Mutating an antibody Fv against a MoaD/ThiS family protein

The target is a MoaD/ThiS family protein from Bacteroidota: MTITVLMFGRIAELTGAQRQTLHDIPDTNRLQQHVTQMYPDMANLTYSIAVNTVMIRENTALTDGDTIALMPPFSGG

The starting Fv is: VH: QVQLQQPGAEVVKPGASVRLSCKASGYDFTQYFMNWVKQRPGQGLEWIGNILPGVSLINHNEKFKSKATLTADTSSSTAYMQLSSLTSDDSAVYYCARLDMDDGALDYWGQGTTLTVSS VL: DVQMTQSPASLSVSVGETVTITCRASENINGNLAWYQQKQGKSPQLLVYAASNLAAGVPSRFSGSGSGTQYSLKINSLQSEDFGSYYCQHSDQKSLTFGSGTKLEIK

Here is the predicted structure of the unmutated complex.
């Protein structure tokens, strides 16, 4: 099971990437845990998640071929 | 250097549709929301909607949801807005503007397209 | 949606005066507010982002302030090139709202 993660704004700066392919991540909570493990500074950053063009607010299951966007909170703090 | 290029003017008949374009250069087109803004003569700024071209995420001002259709062509770095069922109320200047997600602000603007709906 | 109430609608002032323009949000926007200047016949230009940060190239006589629901743009020692219209703006992940605008005219 493979997903594509797109990263925007300061998230792309922190991670050094605009795109990553990840394997065997079953939901968005696990995705967030994986991202924080890879990039510890992400733990201090609030960000929004879209799955396949839909903004999500709760833990969301992921399936093969899903595209996820990680976006910063539009300033403020 | 960031540039957003728009045609200067469009003249169309009532009841028709028009597609306005905004060609971006000097930055990664897929990394920023592209916004569309309406301004009638002597009036304020009114947000129509935006698109994040990298994922085709689209948001509308509810007022314009049935009027405006937003698309983007990543291969040409061009955003499009189609306005349908045109009336004289649609006569305005239409700007495209780039949103910096980190700043929450429209940091670069096109020069605007003046749309005239004339019978 | 967040509503933005901007005041005054217009001002007639002289060069050298200090002006303050205000924006009120219908709910707490946590400083996510920008200010734009639009000269007649031109595109708007960003002045201030995140309530108080000056955009690149903006003269230091401009300043933004505020928090919660109340925000202000201040222009100290007004110059002749500052006349035009001013707009506040708020955005989130799904929407963007402008204030109604303030027309700044030479007295």
């Amino acid at each position: 099971m493979t997903i594509t993660v797109l990263m925007f704004g300061r998230i792309a700066e922190l991670t050094g990437a605009q795109r990553q392919t990840l394997h065997d991540i079953p939901d968005t909570n696990r995705l967030q845990q994986h991202v924080t493990q890879m990039y510890p500074d992400m733990a201090n950053l609030t960000y929004s998640i879209a799955v396949n063009t839909v903004m999500i607010r709760e833990n969301t299951a992921l399936t093969d071929g899903d595209t996820i966007a990680l976006m910063p909170p539009f300033s403020g703090g | 250097q960031v540039q957003l290029q728009q045609p200067g003017a469009e003249v169309v008949k009532p009841g028709a549709s028009v597609r306005l374009s905004c060609k971006a250069s000097g930055y990664d087109f897929t990394q920023y929301f592209m916004n569309w803004v309406k301004q009638r003569p002597g009036q304020g700024l009114e947000w129509i909607g935006n698109i994040l071209p990298g994922v085709s995420l689209i948001n509308h001002n509810e007022k314009f949801k049935s009027k405006a259709t937003l698309t983007a062509d990543t291969s040409s770095s061009t955003a499009y807005m189609q306005l349908s069922s045109l009336t004289s109320d649609d006569s305005a200047v239409y700007y495209c503007a780039r949103l910096d997600m980190d700043d929450g602000a429209l940091d670069y603007w096109g020069q605007g397209t003046t749309l005239t709906v004339s019978s | 949606d967040v509503q933005m109430t901007q005041s005054p609608a217009s001002l007639s002032v002289s060069v050298g005066e200090t002006v303050t323009i205000t924006c009120r949000a219908s709910e707490n926007i946590n400083g996510n507010l920008a200010w734009y200047q639009q000269k007649q016949g031109k595109s708007p230009q960003l002045l201030v982002y995140a309530a108080s940060n000056l955009a690149a190239g903006v003269p230091s006589r401009f300043s933004g302030s505020g928090s919660g629901t109340q925000y202000s743009l201040k222009i100290n020692s007004l110059q002749s090139e500052d006349f035009g219209s001013y707009y506040c703006q708020h955005s989130d992940q799904k929407s963007l709202t402008f204030g109604s605008g303030t027309k700044l005219e030479i007295k």

The site spans target strand residues including Phe8 and Met71, a helix carrying Arg10 and Glu13, and loops holding Met55, Arg57 and the stretch from Pro72 to Gly76. Antibody residues take the prefix H: for the heavy chain or L: for the light, and unprefixed positions belong to the target. Numbering is sequential along each chain. Nothing here is measured: the structures and all effects on binding are computed predictions. Each candidate is made from, and compared with, the best design so far, called the working design.

The first candidate changes H:Ser56 to Gly in CDR-H2, where the serine only grazes Thr53. Predicted affinity increases, and the mutation is kept. The glycine is just as marginal a contact, but neighbouring H:Val55 now rests against Phe8. Glycine's backbone freedom may let the loop settle closer to that ring.

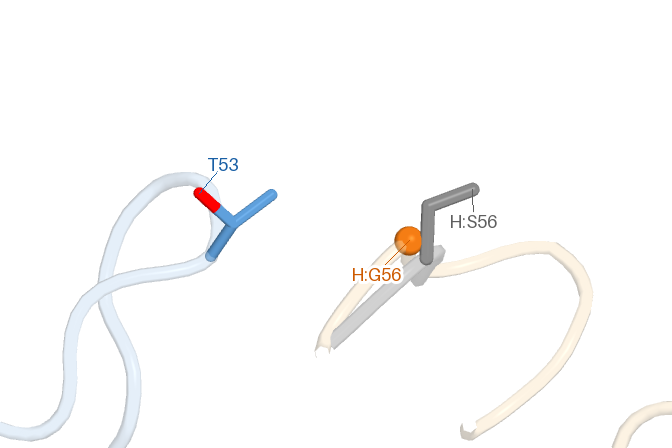
H:Ser56 to Gly near Thr53, with the old side chain gray, the new residue orange and the target blue. In every panel, a dashed line is a polar contact in that particular model; the text follows the consensus of the predictions, so the two can differ.

Next come H:Gln31 to Leu and L:Gln93 to Leu together. H:Gln31 lies against Phe8 and Gln18, while L:Gln93 touches Met55 and Phe74 and hydrogen-bonds to Ser48 and the Pro72 backbone. The predicted effect is strongly negative, and the pair is dropped. Both leucines keep the packing partners, and L:Leu93 adds Met71, but its side chain cannot make the hydrogen bonds. H:Phe33 also loses Met71, and H:Val55 loses Phe8. The missing bonds are a plausible cause, though neither mutation is tested alone.

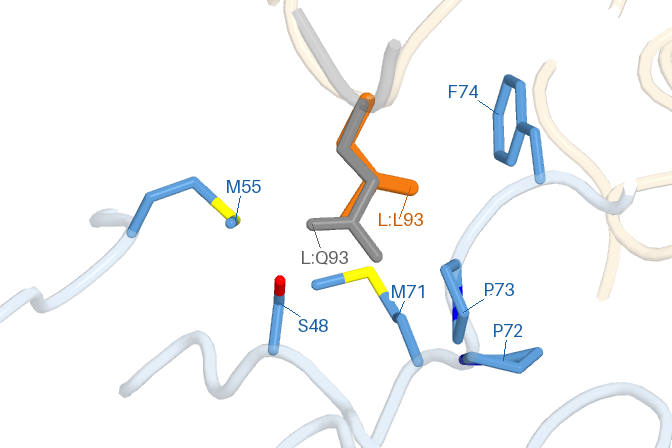
L:Gln93 to Leu among Ser48, Met55, Met71, Pro72 and Phe74.

Another candidate takes H:Gln31 to His, replacing the CDR-H1 glutamine that meets Phe8 and Gln18. This is expected to hurt, so glutamine stays. Histidine touches the same two residues, and the contacts do not explain the loss.

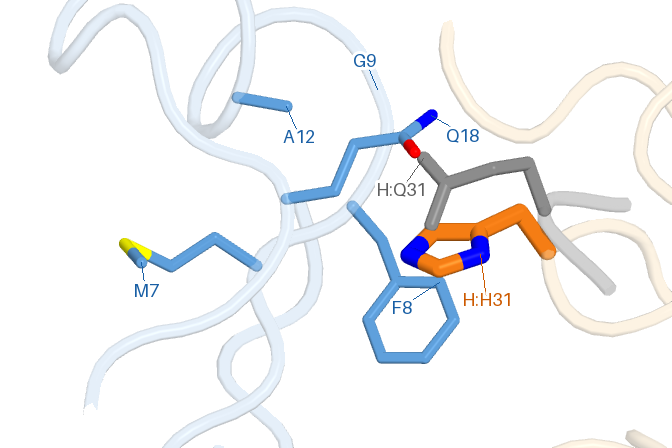
H:Gln31 to His beside Met7, Phe8 and Gln18.

H:Thr30 to Ser removes a methyl group from a residue that scarcely reaches Phe8. Predicted affinity is essentially unchanged, and the working design stands. Serine is equally peripheral, which may be why it matters little, even though H:Asp102 loses a salt bridge to Arg10 in this model.

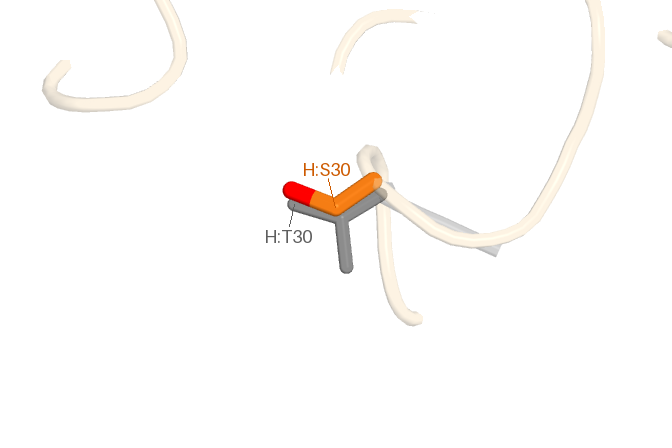
H:Thr30 to Ser, with no target residue near enough to draw.

H:Thr30 to Ile is then paired with H:Leu99 to Val. The threonine skims Phe8, and the CDR-H3 leucine leans on Phe74. The predicted effect is neutral, and neither is adopted. Isoleucine remains at the fringe and valine still reaches Phe74, while H:Met101 loses Met71, Pro72 and Phe74. Why those losses cost so little is unclear.

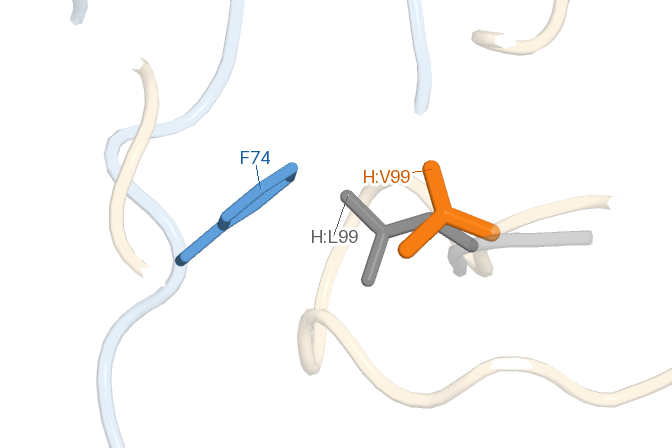
H:Leu99 to Val next to Phe74.

H:Leu57 to Arg alters a CDR-H2 residue that sits against Met55 and Met71. Predicted affinity decreases sharply, and leucine is retained. The model cannot place this candidate on the target with confidence, so its contacts are unknown. A charged side chain probably suits the nonpolar surface of two methionines poorly.

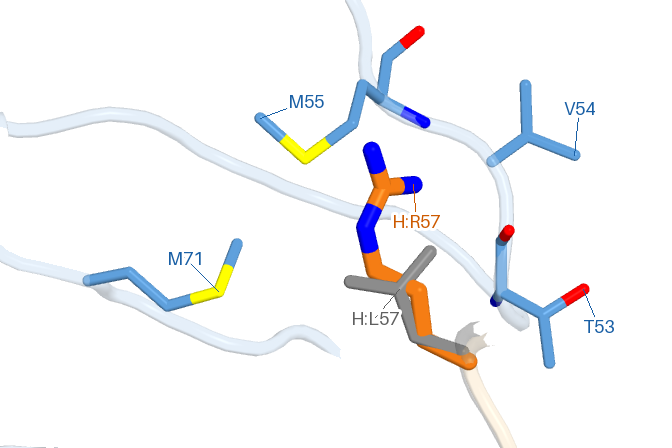
H:Leu57 to Arg, laid onto the working design's pose, with Thr53, Val54, Met55 and Met71.

In CDR-L3, L:Asp92 to Leu replaces an acid that only brushes Phe74. The predicted effect is negative, and the mutation is discarded. Leucine makes no more of that contact, so it may simply leave a greasy side chain exposed.

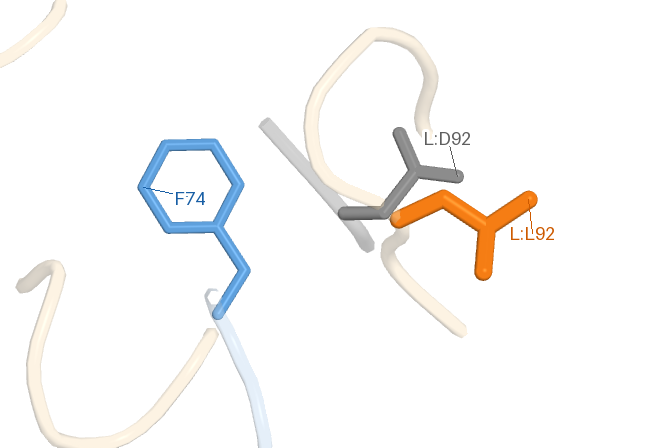
L:Asp92 to Leu near Phe74.

H:Asp102 to Glu lengthens a CDR-H3 acid by one methylene. The aspartate fits against Gly9 and Arg10, forms a salt bridge with Arg10 and hydrogen-bonds to its backbone, all near the like charge of Glu13. The change is expected to hurt badly and is rejected. Glutamate keeps Gly9 and the backbone bond, touches Pro72 and escapes Glu13, but gives up the packing and salt bridge with Arg10. The shorter acid seems to place its charge better.

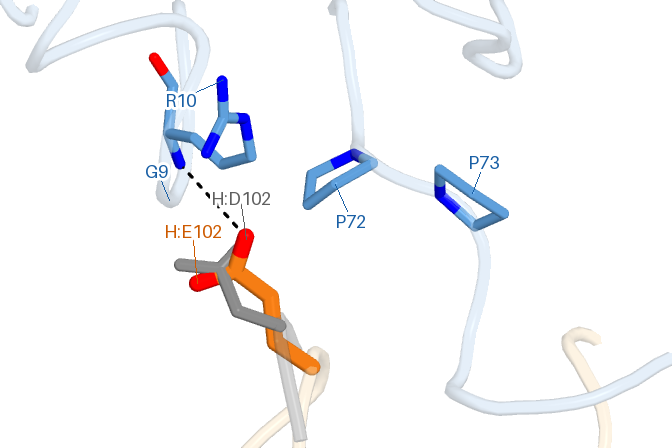
H:Asp102 to Glu with Gly9, Arg10, Pro72 and Pro73.

One candidate combines H:Asp28 to Ser and L:Asn32 to Ser. The aspartate hardly meets Gln18, while the asparagine touches Ser75 and hydrogen-bonds to the Phe74 backbone. Predicted affinity holds about level, and the pair is not carried forward. H:Ser28 stays peripheral, and L:Ser32 loses Ser75 but preserves the hydrogen bond, which may be enough here.

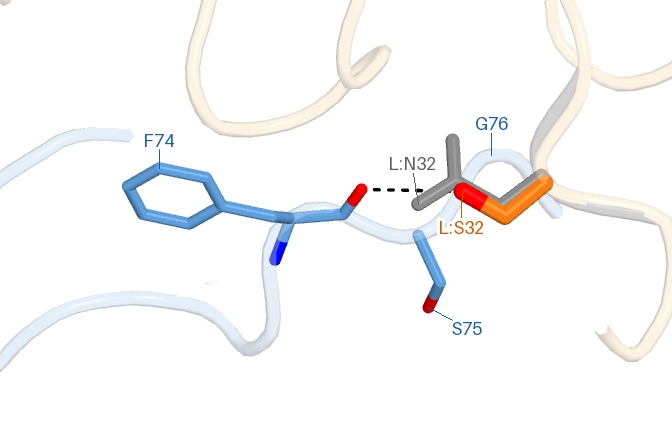
L:Asn32 to Ser alongside Phe74, Ser75 and Gly76.

L:Lys94 to Glu reverses the charge of a CDR-L3 residue lying against Met55. This is expected to help, and it enters the working design. Glutamate keeps the Met55 contact and adds a salt bridge to Arg57. The lysine sits near that arginine in the starting model, so the gain probably comes from replacing a like charge with an opposite one.

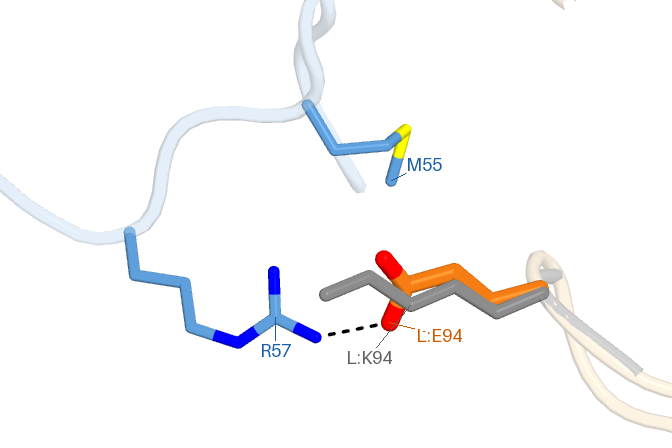
L:Lys94 to Glu with Met55 and Arg57.

In the same loop, L:Ser91 to Ala comes with L:Asp92 to Thr. Both original residues make only glancing contact with Phe74. The predicted effect is positive, and both are kept. L:Ala91 now packs against the ring, while L:Thr92 remains marginal. Ser75 gains hydrogen bonds from the H:Asp102 backbone and H:Asp103, plus contact with L:Ala50. In exchange, H:Phe33 and H:Met101 leave Phe74, and the latter also leaves Pro72. A better fit around this target loop may explain the gain, but neither mutation can be credited alone.

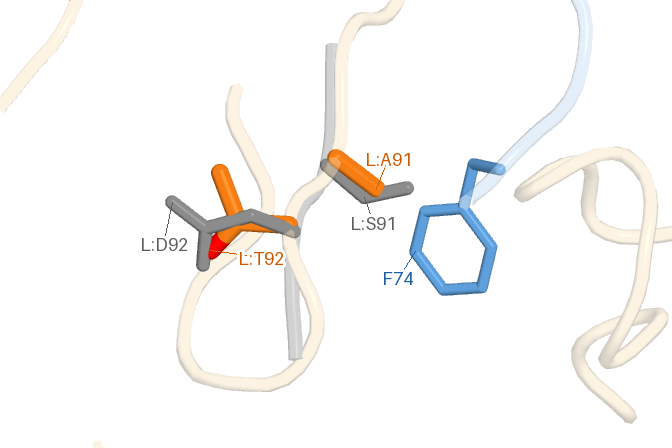
L:Ser91 to Ala and L:Asp92 to Thr beside Phe74.

L:Asn32 to Asp puts a charge on a CDR-L1 residue that now rests on Phe74. Predicted affinity decreases, so asparagine remains. Aspartate hydrogen-bonds to Ser75 and the Gly76 backbone, and H:Met101 regains Pro72 and Phe74, but the newly acquired Ser75 contacts disappear. The acid may be displacing a more favorable arrangement around that serine.

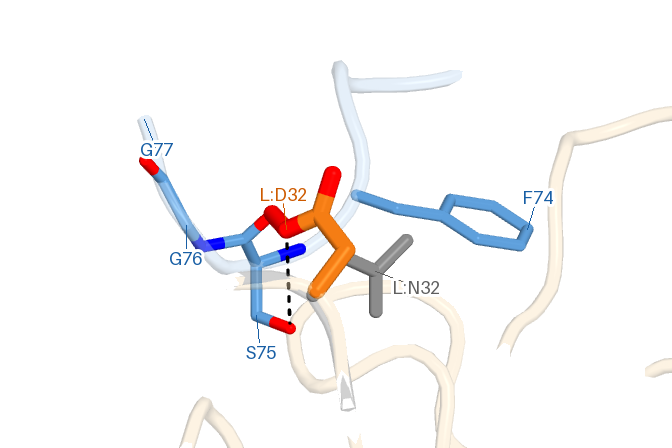
L:Asn32 to Asp with Phe74, Ser75, Gly76 and Gly77.

H:Gly54 to Ala adds a methyl group where CDR-H2 just skirts Leu6. No clear change is predicted, and glycine stays. Alanine reaches Phe8 while H:Val55 loses Ala69, perhaps an even trade.

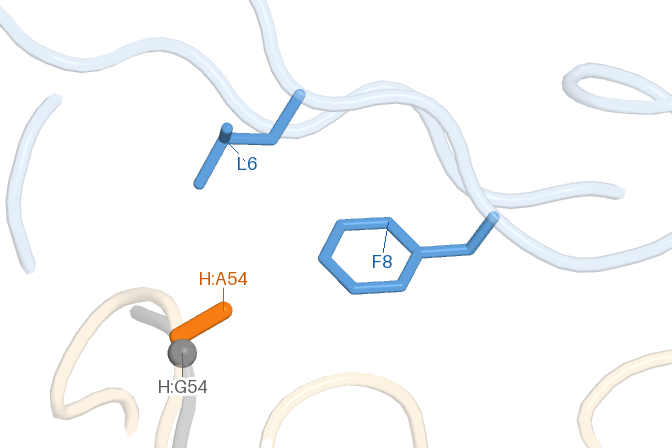
H:Gly54 to Ala near Leu6 and Phe8.

H:Val55 to Ile enlarges a side chain seated on Phe8 and Ala69. It is expected neither to help nor to hurt, and valine is retained. Isoleucine touches Asn52, Thr67, Ile68 and Ala69 but leaves Phe8, so the new contacts may only offset the lost one.

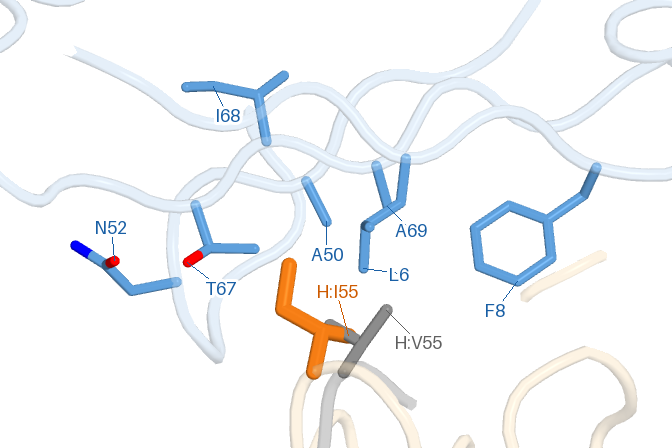
H:Val55 to Ile among Phe8, Asn52, Thr67, Ile68 and Ala69.

H:Gly104 to Phe is tried with L:Asn32 to Lys. The glycine is at the edge of contact with Phe74, and the asparagine lies against it. Predicted affinity decreases steeply, and both are dropped. The new phenylalanine meets Pro73 and Phe74, but lysine only grazes Ser75 and Gly76. H:Leu99 loses Phe74, and the H:Asp102 backbone loses its bonds to Ser75. Added bulk from either mutation, or both, may crowd the target loop.

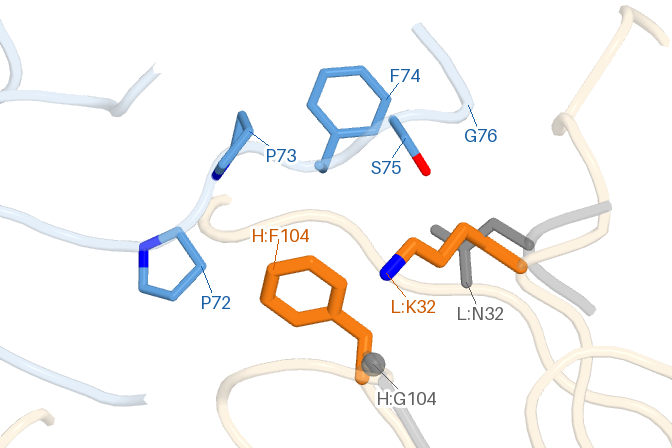
L:Asn32 to Lys and H:Gly104 to Phe along the target stretch from Pro72 to Gly76.

H:Gly54 to Ile is combined with L:Glu94 to Trp. The glycine scarcely contacts Leu6, and the glutamate touches Met55 and pairs with Arg57. The predicted effect is large and negative, leaving the working design unchanged. Isoleucine meets Leu6 and Phe8, while H:Val55 loses Phe8 and Ala69. Tryptophan lies against Met55 and Arg57 but cannot form the salt bridge. Both the lost charge pair and crowding in CDR-H2 could contribute.

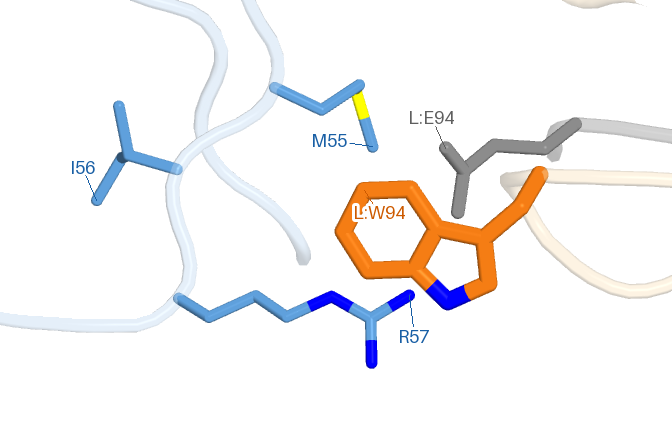
L:Glu94 to Trp with Met55, Ile56 and Arg57.

The best design carries H:Ser56 to Gly, L:Ser91 to Ala, L:Asp92 to Thr and L:Lys94 to Glu. Its predicted affinity is far above that of the start, and its interface is modelled with confidence.

Its sequence is: VH: QVQLQQPGAEVVKPGASVRLSCKASGYDFTQYFMNWVKQRPGQGLEWIGNILPGVGLINHNEKFKSKATLTADTSSSTAYMQLSSLTSDDSAVYYCARLDMDDGALDYWGQGTTLTVSS VL: DVQMTQSPASLSVSVGETVTITCRASENINGNLAWYQQKQGKSPQLLVYAASNLAAGVPSRFSGSGSGTQYSLKINSLQSEDFGSYYCQHATQESLTFGSGTKLEIK

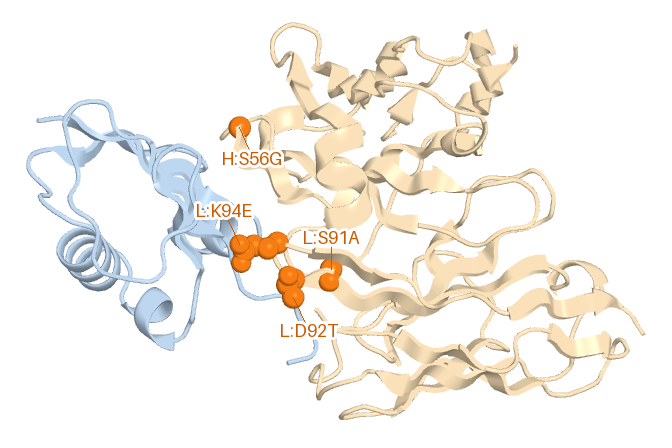
The final complex, with the target pale blue, the antibody pale orange and side chains that differ from the start as orange spheres.

The predictions favor a binder that covers the target's exposed nonpolar residues with closely fitting hydrophobic side chains. H:Leu52, H:Val55 and H:Met101 cover Phe8, H:Phe33 meets Met71, H:Leu57 spans Met55 and Met71, and H:Leu99 and L:Ala91 meet Phe74. Around these, they favor specific polar partners: a short acid at H:102 for Arg10, an acid at L:94 for Arg57, glutamine at H:31 and probably L:93, a neutral polar residue at L:32, and hydrogen bonds from CDR-H3 to Ser75. Glycine is preferred to serine at H:56, and alanine and threonine are favored as a pair at L:91 and L:92. Modest changes at H:30, H:54 and H:55 make little predicted difference.

The predictions disfavor arginine at H:57, leucine at L:92, and trading away salt bridges or hydrogen bonds for extra packing. Bulky replacements for the glycines at H:54 and H:104 also look risky, although each appears only alongside another mutation.